Minibinder mutations against a DUF1488 family protein from Paraburkholderia

The binder covers a mixed surface on its target, a DUF1488 family protein from Paraburkholderia: a strand bearing aromatic and charged side chains, a neighbouring helix, and a loop that leads into a leucine-rich stretch. All structures and outcomes here are computed, so each verdict reflects a predicted interface and no measurement of binding.

Target sequence: MATAKVSRYVVVTQERCDKDYWRSEFFVGVDDPDPATAIFRESNCSPRFGTPEAAAGAALQRGVEFASTLRDPGVIGLLTLHD

Starting binder, 89 residues: MSEAELEDLEEYLIVRSQVRGNSRAAKKLLKIAKSKGLSKKDIKEAAEIYMDIQRYLQRRAKKLSPKHRNLLKESLEEIERIFKEVLNH

Here is the predicted structure of the unmutated complex.
């Protein structure tokens, strides 16, 4: 798991081992790293990797690039894409 | 199934999941707007961020095969209508 901040956006990664490979996904929240409150999630956003650290790094870079395209949040943290 | 067809299916499932999440957010925001649970300024700010996400999803959907793009078309149009209603409410 890796994290980064872009303004009030918090990017969090989660890694999974799929047979012999590591994959990662990223979540983007507002002030909150909990994936359950994320406003955006992207799965399978990286090539398959030999280590969880490599998967996390690639997903984090993708997540930071995405969050950088968003306008600054106001109250968005009160709304989630998931229940 | 070819490698290209498998990649298109995988991309479709990712985009579909994101569209479903954005649909739930749109419906929640409309409910809040009708109940006046937030100020007009706060509702507008939330809607504009989700519309940025919506535009991103529309671009990704355009890269899908016609079959998968067509499966998402109505949902994407509904989401846009909901956000327009929120912004005009």

In the starting model, binder helix 1 touches target Phe40, Asn44 and Leu79. Helix 2 lays hydrophobic side chains against target Phe40, Phe66, Pro73 and Leu79, and forms salt bridges with target Glu42 and Arg71. Each mutant is made from, and compared with, the best binder so far, called the parent.

1. Q: What does E45D/I53Q do in helix 2? A: It is predicted to impair binding. In the parent, binder Glu45 grazes target Gly74 and Val75, and binder Ile53 rests on target Phe40. The mutant cannot be placed reliably. A polar glutamine may suit the aromatic ring poorly, but neither mutation is tested alone.

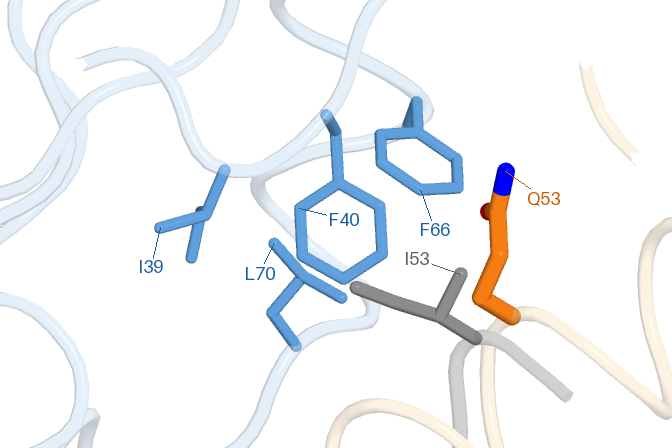
I53Q near target Ile39, Phe40, Phe66 and Leu70, with the old side chain gray, the new one orange and target residues blue. These views use one predicted model apiece and draw its polar contacts as dashes; some don't hold up in repeat predictions, and the text doesn't count them.

2. Q: How does L29Y, in helix 1, fare? A: Predicted binding is about the same, and the parent stays. Leucine and tyrosine both lie against target Leu79, suggesting room for either. Elsewhere, binder Leu57 gains contact with target Phe40, without evident benefit.

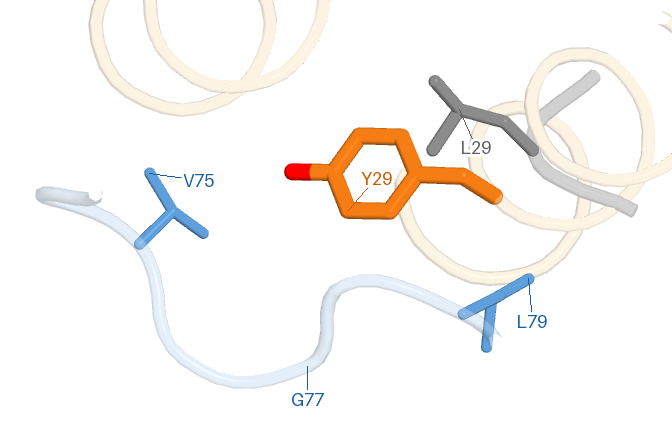
L29Y beside target Val75, Gly77 and Leu79.

3. Q: What follows from R60K in helix 2? A: The mutant matches the parent in silico and is not kept. Binder Arg60 forms a salt bridge with target Glu42, whereas lysine retains the positive charge but finds no lasting partner. That particular bridge seems dispensable here.

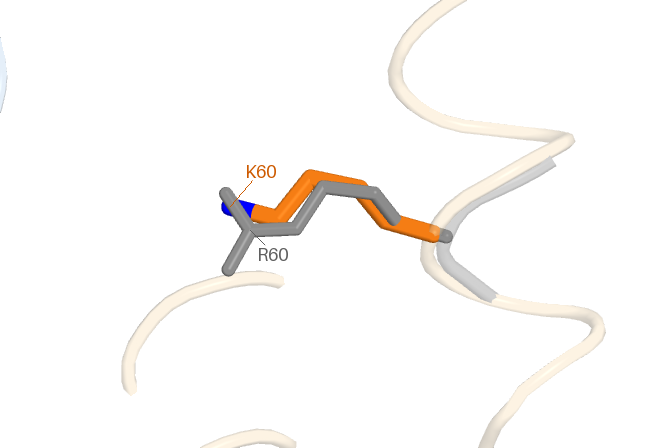
R60K with the old binder overlaid on the new pose, and no target residue near enough to draw.

4. Q: What is the effect of I14D in helix 1? A: It is predicted to improve binding, and the mutant becomes the parent. Binder Ile14 leans on target Asn44; aspartate instead sits against target Ser43 and hydrogen-bonds to its backbone. This polar end of the strand probably suits a hydrogen-bond acceptor. Binder Glu10 also gains a salt bridge with target Arg23, and binder Leu57 meets target Phe40.

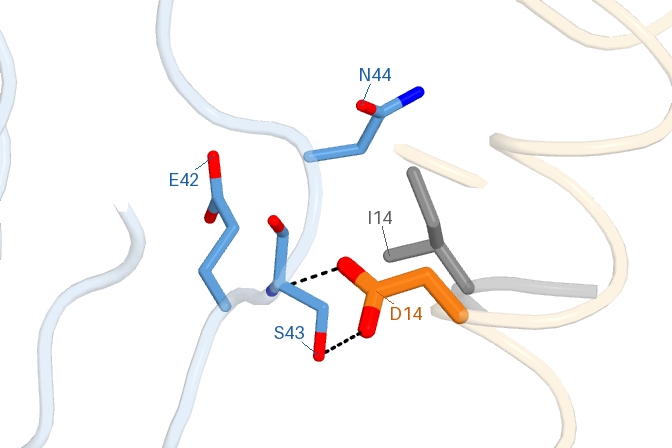
I14D with target Glu42, Ser43 and Asn44.

5. Q: How does R24K/D42Y compare with the parent? A: It is a far poorer predicted binder, with no dependable placement on the target. Binder Arg24 in helix 1 has no persistent contact, while Asp42 in helix 2 touches target Val75. A bulky tyrosine might crowd that spot, though the two effects cannot be separated.

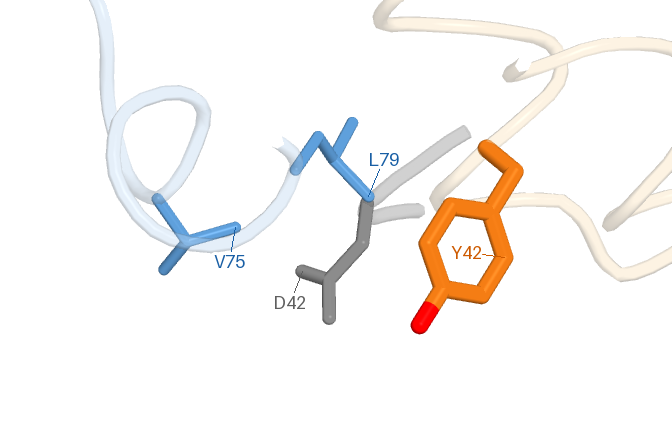
D42Y, overlaid on the parent's pose, near target Val75 and Leu79.

6. Q: What happens with R24P/A25K in helix 1? A: The pair is predicted to destabilize the complex severely. Neither original residue holds a target contact, and the mutant's bound position is uncertain, so contacts offer no explanation. Proline may distort the helix, or lysine may not fit where alanine does.

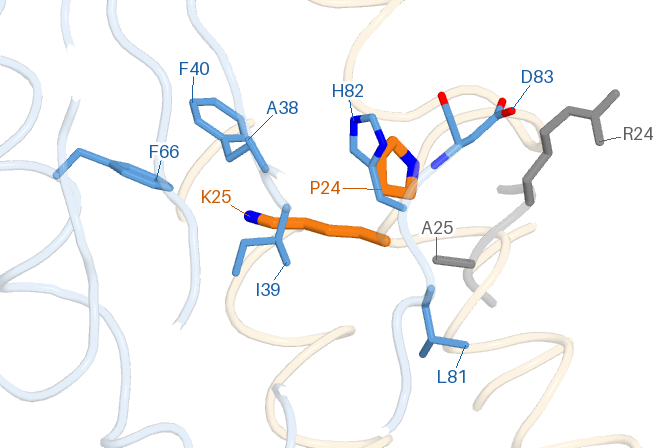
R24P/A25K, overlaid on the parent's pose, with target residues including Phe40, Phe66 and Leu81.

7. Q: What does I49R do in helix 2? A: It is predicted to diminish binding sharply. Binder Ile49 nestles against target Arg71 and Pro73, and with arginine no convincing complex emerges. The likely cost is replacing hydrophobic packing with a positive charge beside the target's own arginine.

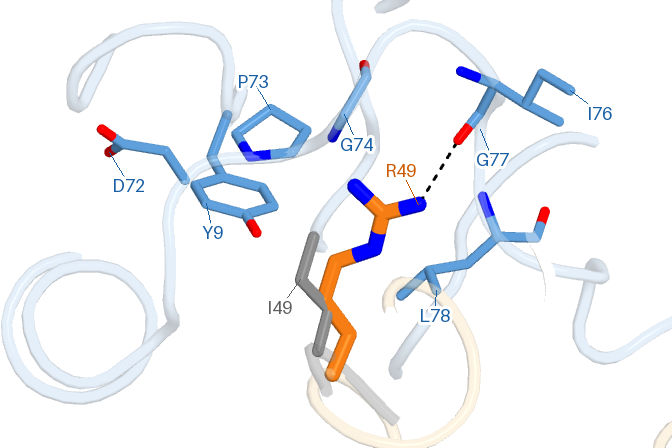
I49R among target residues including Tyr9, Asp72, Pro73 and Ile76.

8. Q: How does R60Y, in helix 2, perform? A: It underperforms badly in silico. In this parent, binder Arg60 both lies against target Glu42 and pairs with its charge. The tyrosine mutant has no trustworthy bound arrangement, perhaps because a rigid, neutral ring cannot complement the acidic side chain.

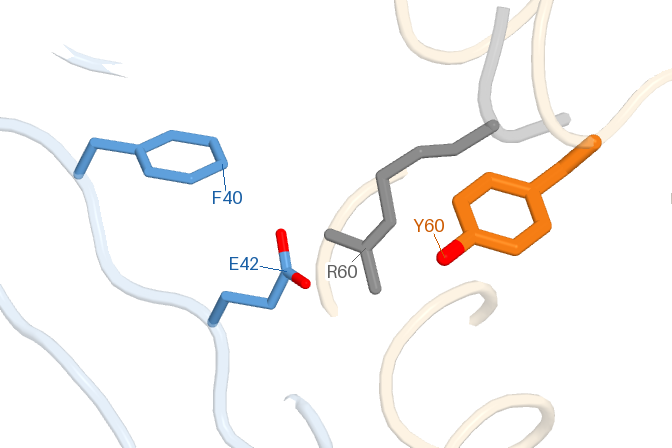
R60Y, overlaid on the parent's pose, near target Phe40 and Glu42.

9. Q: What about R60N at the same position? A: This is a much poorer predicted binder. Asparagine is short and neutral, and the mutant cannot be docked with confidence. Since lysine is tolerated without a steady bridge to target Glu42, positive charge or a long flexible chain may matter more than the bridge itself, although lysine is tested in an earlier parent.

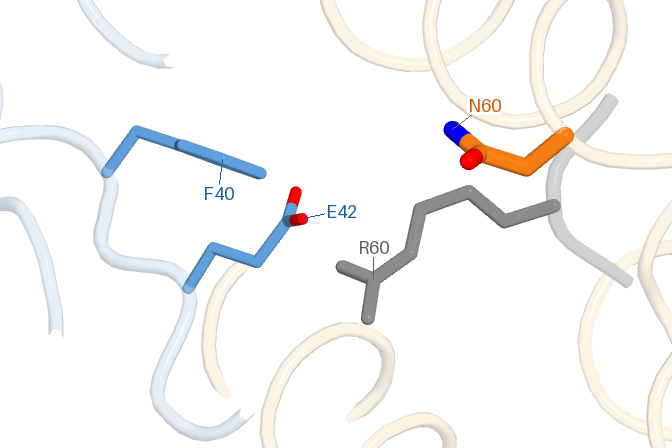
R60N, overlaid on the parent's pose, beside target Phe40 and Glu42.

10. Q: What comes of E48L/D52E in helix 2? A: The pair is predicted to boost binding, and both mutations are carried forward. Binder Leu48 gives up glutamate's salt bridge with target Arg71 but still lies along that side chain. Binder Glu52 keeps aspartate's salt bridge to Arg71 and hydrogen bond to its backbone, and also reaches target Leu70. The longer acid may fit better while leucine covers the arginine's hydrocarbon stem, but neither can be credited alone.

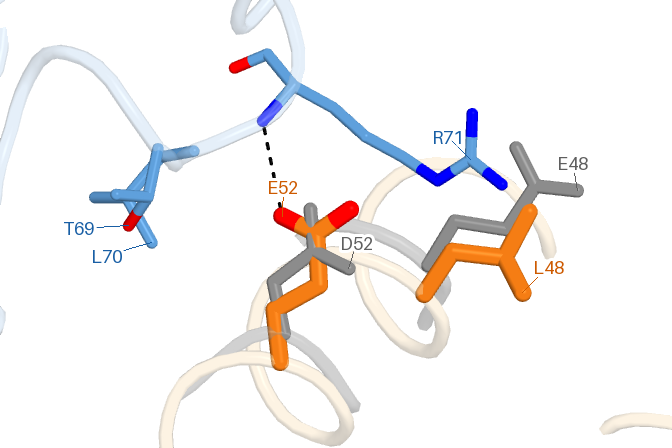
E48L/D52E with target Thr69, Leu70 and Arg71.

11. Q: How does E45R, in helix 2, compare? A: Predicted binding hardly moves, so binder Glu45 stays. Where glutamate only brushes the target loop, arginine hydrogen-bonds to the backbone of target Asp72 and presses against Pro73 and Gly74. Binder Asp42 loses contact with target Val75, which may offset the gain.

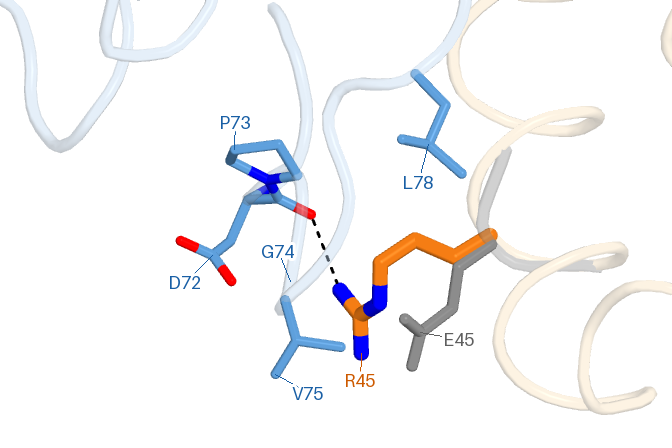
E45R beside target Asp72, Pro73, Gly74 and Val75.

12. Q: What is the result of Q18Y in helix 1? A: It is predicted to impair binding greatly. Glutamine and tyrosine both contact target Phe40 and Arg41 and hydrogen-bond to the Arg41 backbone, so the contacts do not explain the drop. The ring may be too bulky to sit comfortably against the strand.

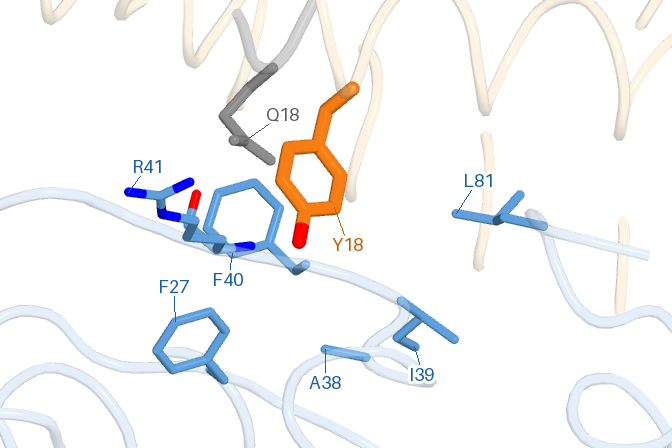
Q18Y with target residues including Ile39, Phe40 and Arg41.

13. Q: What does E11M do in helix 1? A: It outperforms the parent in silico and is carried forward. Binder Glu11 hydrogen-bonds to target Asn44, whereas methionine merely skims target Cys45. The benefit may be indirect, since binder Gln18 now touches and hydrogen-bonds to target Glu42. It comes despite binder Arg60 now lying near the like charge of target Arg62.

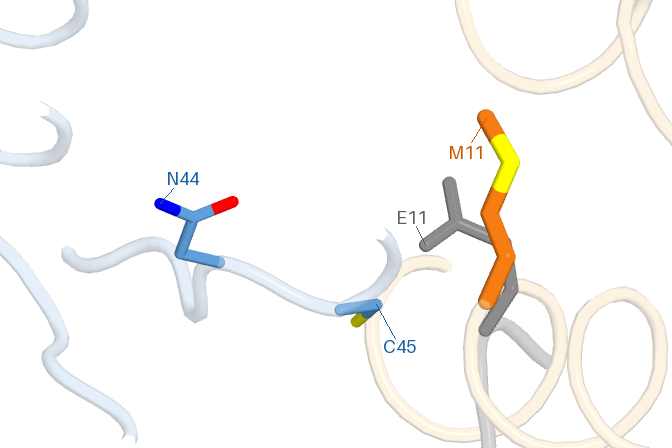
E11M near target Asn44 and Cys45.

14. Q: How does L38Y/I43V fare? A: It is level with the parent in silico and is set aside. In a binder loop, Leu38 rests on target Leu78; tyrosine hydrogen-bonds to that residue's backbone and leans on target Leu79. Binder Lys28 also reaches target Leu81. Position 43, in binder helix 2, has no regular target partner before or after.

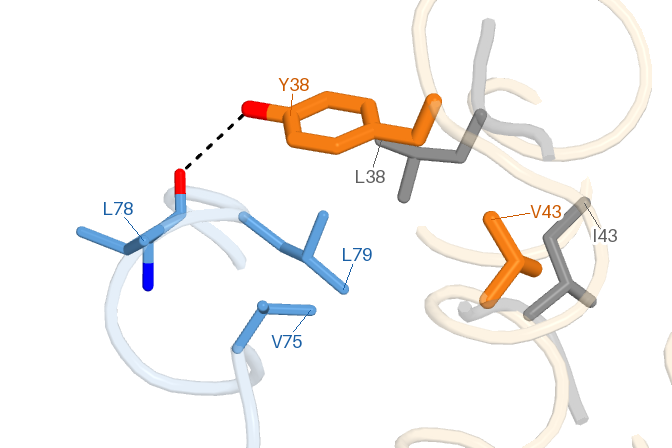
L38Y/I43V with target Val75, Leu78 and Leu79.

15. Q: What does L38Y do alone? A: Predicted binding is essentially unchanged, and the parent stands. Tyrosine makes the same contacts as in the double mutant, and binder Lys28, Leu29 and Tyr50 now meet target Leu81. However, Tyr50 loses its hydrogen bond to the target Leu79 backbone, so the rearrangement looks like an even trade.

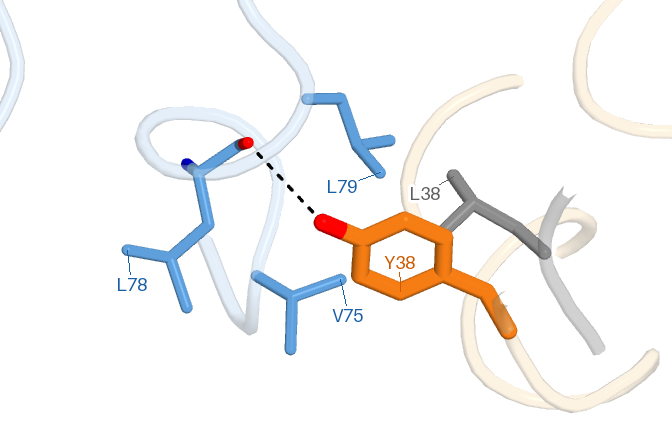
L38Y beside target Val75, Leu78 and Leu79.

16. Q: What follows from L57I in helix 2? A: It is a comparable predicted binder and is not adopted. Both isomers sit on target Phe40, which appears to accept either branching pattern. Binder Gln18 loses its packing against target Glu42 at no clear cost.

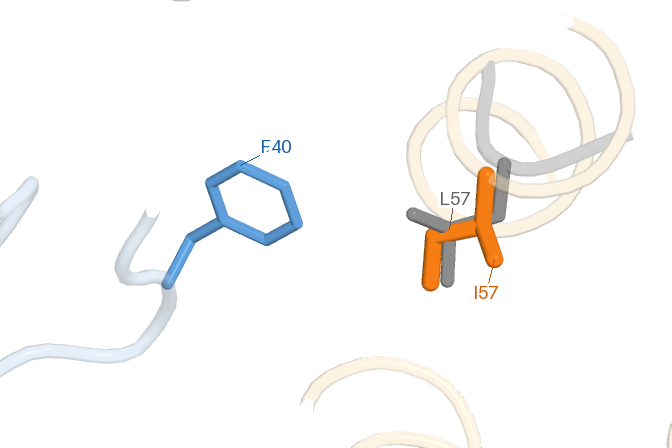
L57I next to target Phe40.

17. Q: How does I43V perform by itself? A: It makes no appreciable difference to predicted binding, and binder Ile43 remains. Neither side chain consistently engages the target, so trimming a carbon here presumably leaves the interface undisturbed.

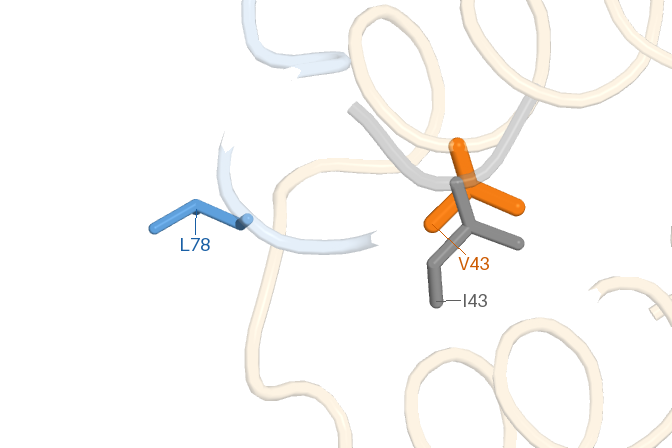
I43V with target Leu78.

18. Q: What happens with I49W in helix 2? A: The mutant roughly ties with the parent in silico and is not kept. Isoleucine contacts target Arg71 and Pro73; tryptophan spreads across target Ile39, Leu70, Arg71 and Ile76 and hydrogen-bonds to target Tyr9. Binder Ile53 gains target Phe66, but binder Gln18 loses packing on target Phe40 and Glu42, and binder Tyr50 its bond to the target Leu79 backbone. Set beside I49R, this suggests that the site tolerates bulk better than positive charge.

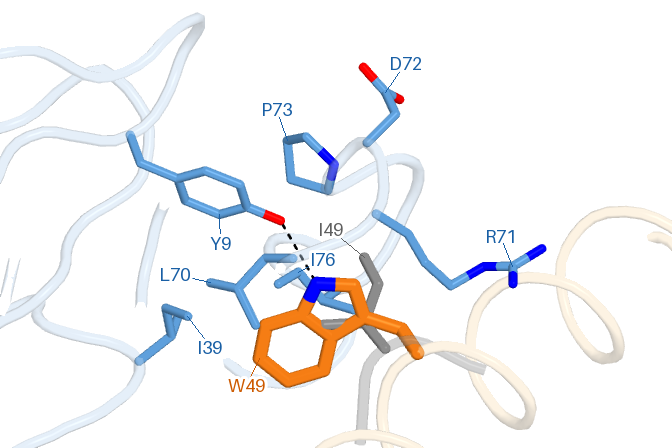
I49W among target residues including Tyr9, Ile39, Leu70, Arg71 and Ile76.

19. Q: What is the effect of D14S in helix 1? A: It is predicted to diminish binding. Serine preserves the hydrogen bond to the target Ser43 backbone, but loses aspartate's packing and side-chain hydrogen bond there, along with its salt bridge to target Arg41. Binder Ser17 also loses its bond to Arg41. Polarity alone seems insufficient without the carboxylate's charge and reach.

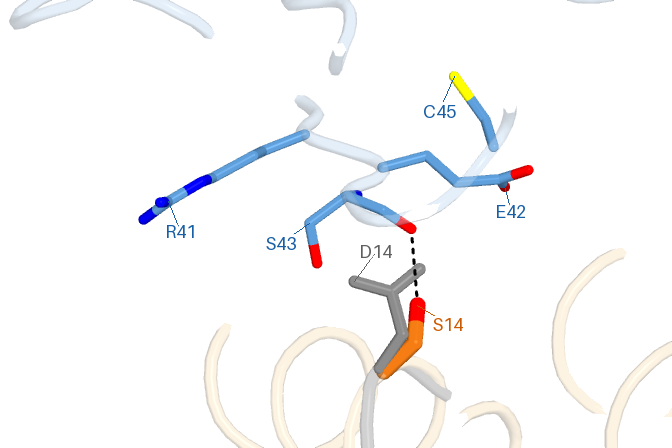
D14S with target Arg41, Glu42, Ser43 and Cys45.

The best design overall carries E11M/I14D/E48L/D52E. It is a far better predicted binder than the start, and its interface is modelled with confidence.

Final sequence: MSEAELEDLEMYLDVRSQVRGNSRAAKKLLKIAKSKGLSKKDIKEAALIYMEIQRYLQRRAKKLSPKHRNLLKESLEEIERIFKEVLNH

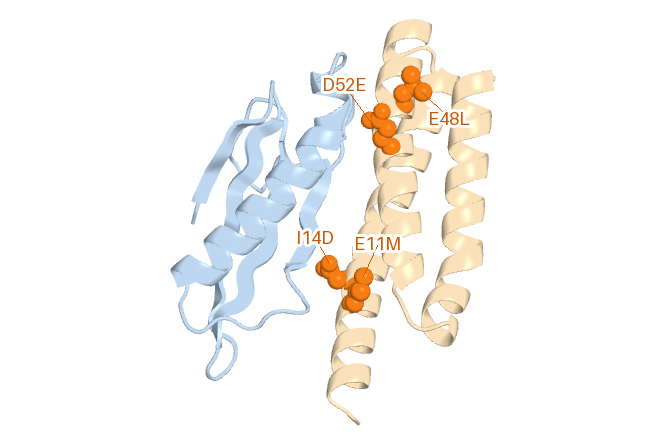
The whole final complex, with the target pale blue, the binder pale orange and side chains that differ from the start as orange spheres.

Along the target strand, the predictions favor polar partners from binder helix 1: aspartate at 14 for target Arg41 and Ser43, and glutamine at 18 for the Arg41 backbone and Glu42. Methionine is preferred to glutamate at binder position 11, for unclear reasons.

From helix 2, they favor hydrophobic cover bordered by complementary charges. Binder Ile53, Tyr56 and Leu57 cover target Phe40, and a hydrophobic residue at 49 meets the target loop around Arg71. Binder Leu48 and Glu52 together engage that arginine, while a long, positive side chain suits position 60 near target Glu42.

The predictions argue against arginine at binder position 49, tyrosine at 18, serine at 14, and tyrosine or asparagine at 60, as well as the pairs E45D/I53Q, R24K/D42Y and R24P/A25K. Added contacts from larger side chains at 38, 45 or 49 bring no clear predicted gain, and can come with losses elsewhere on the interface.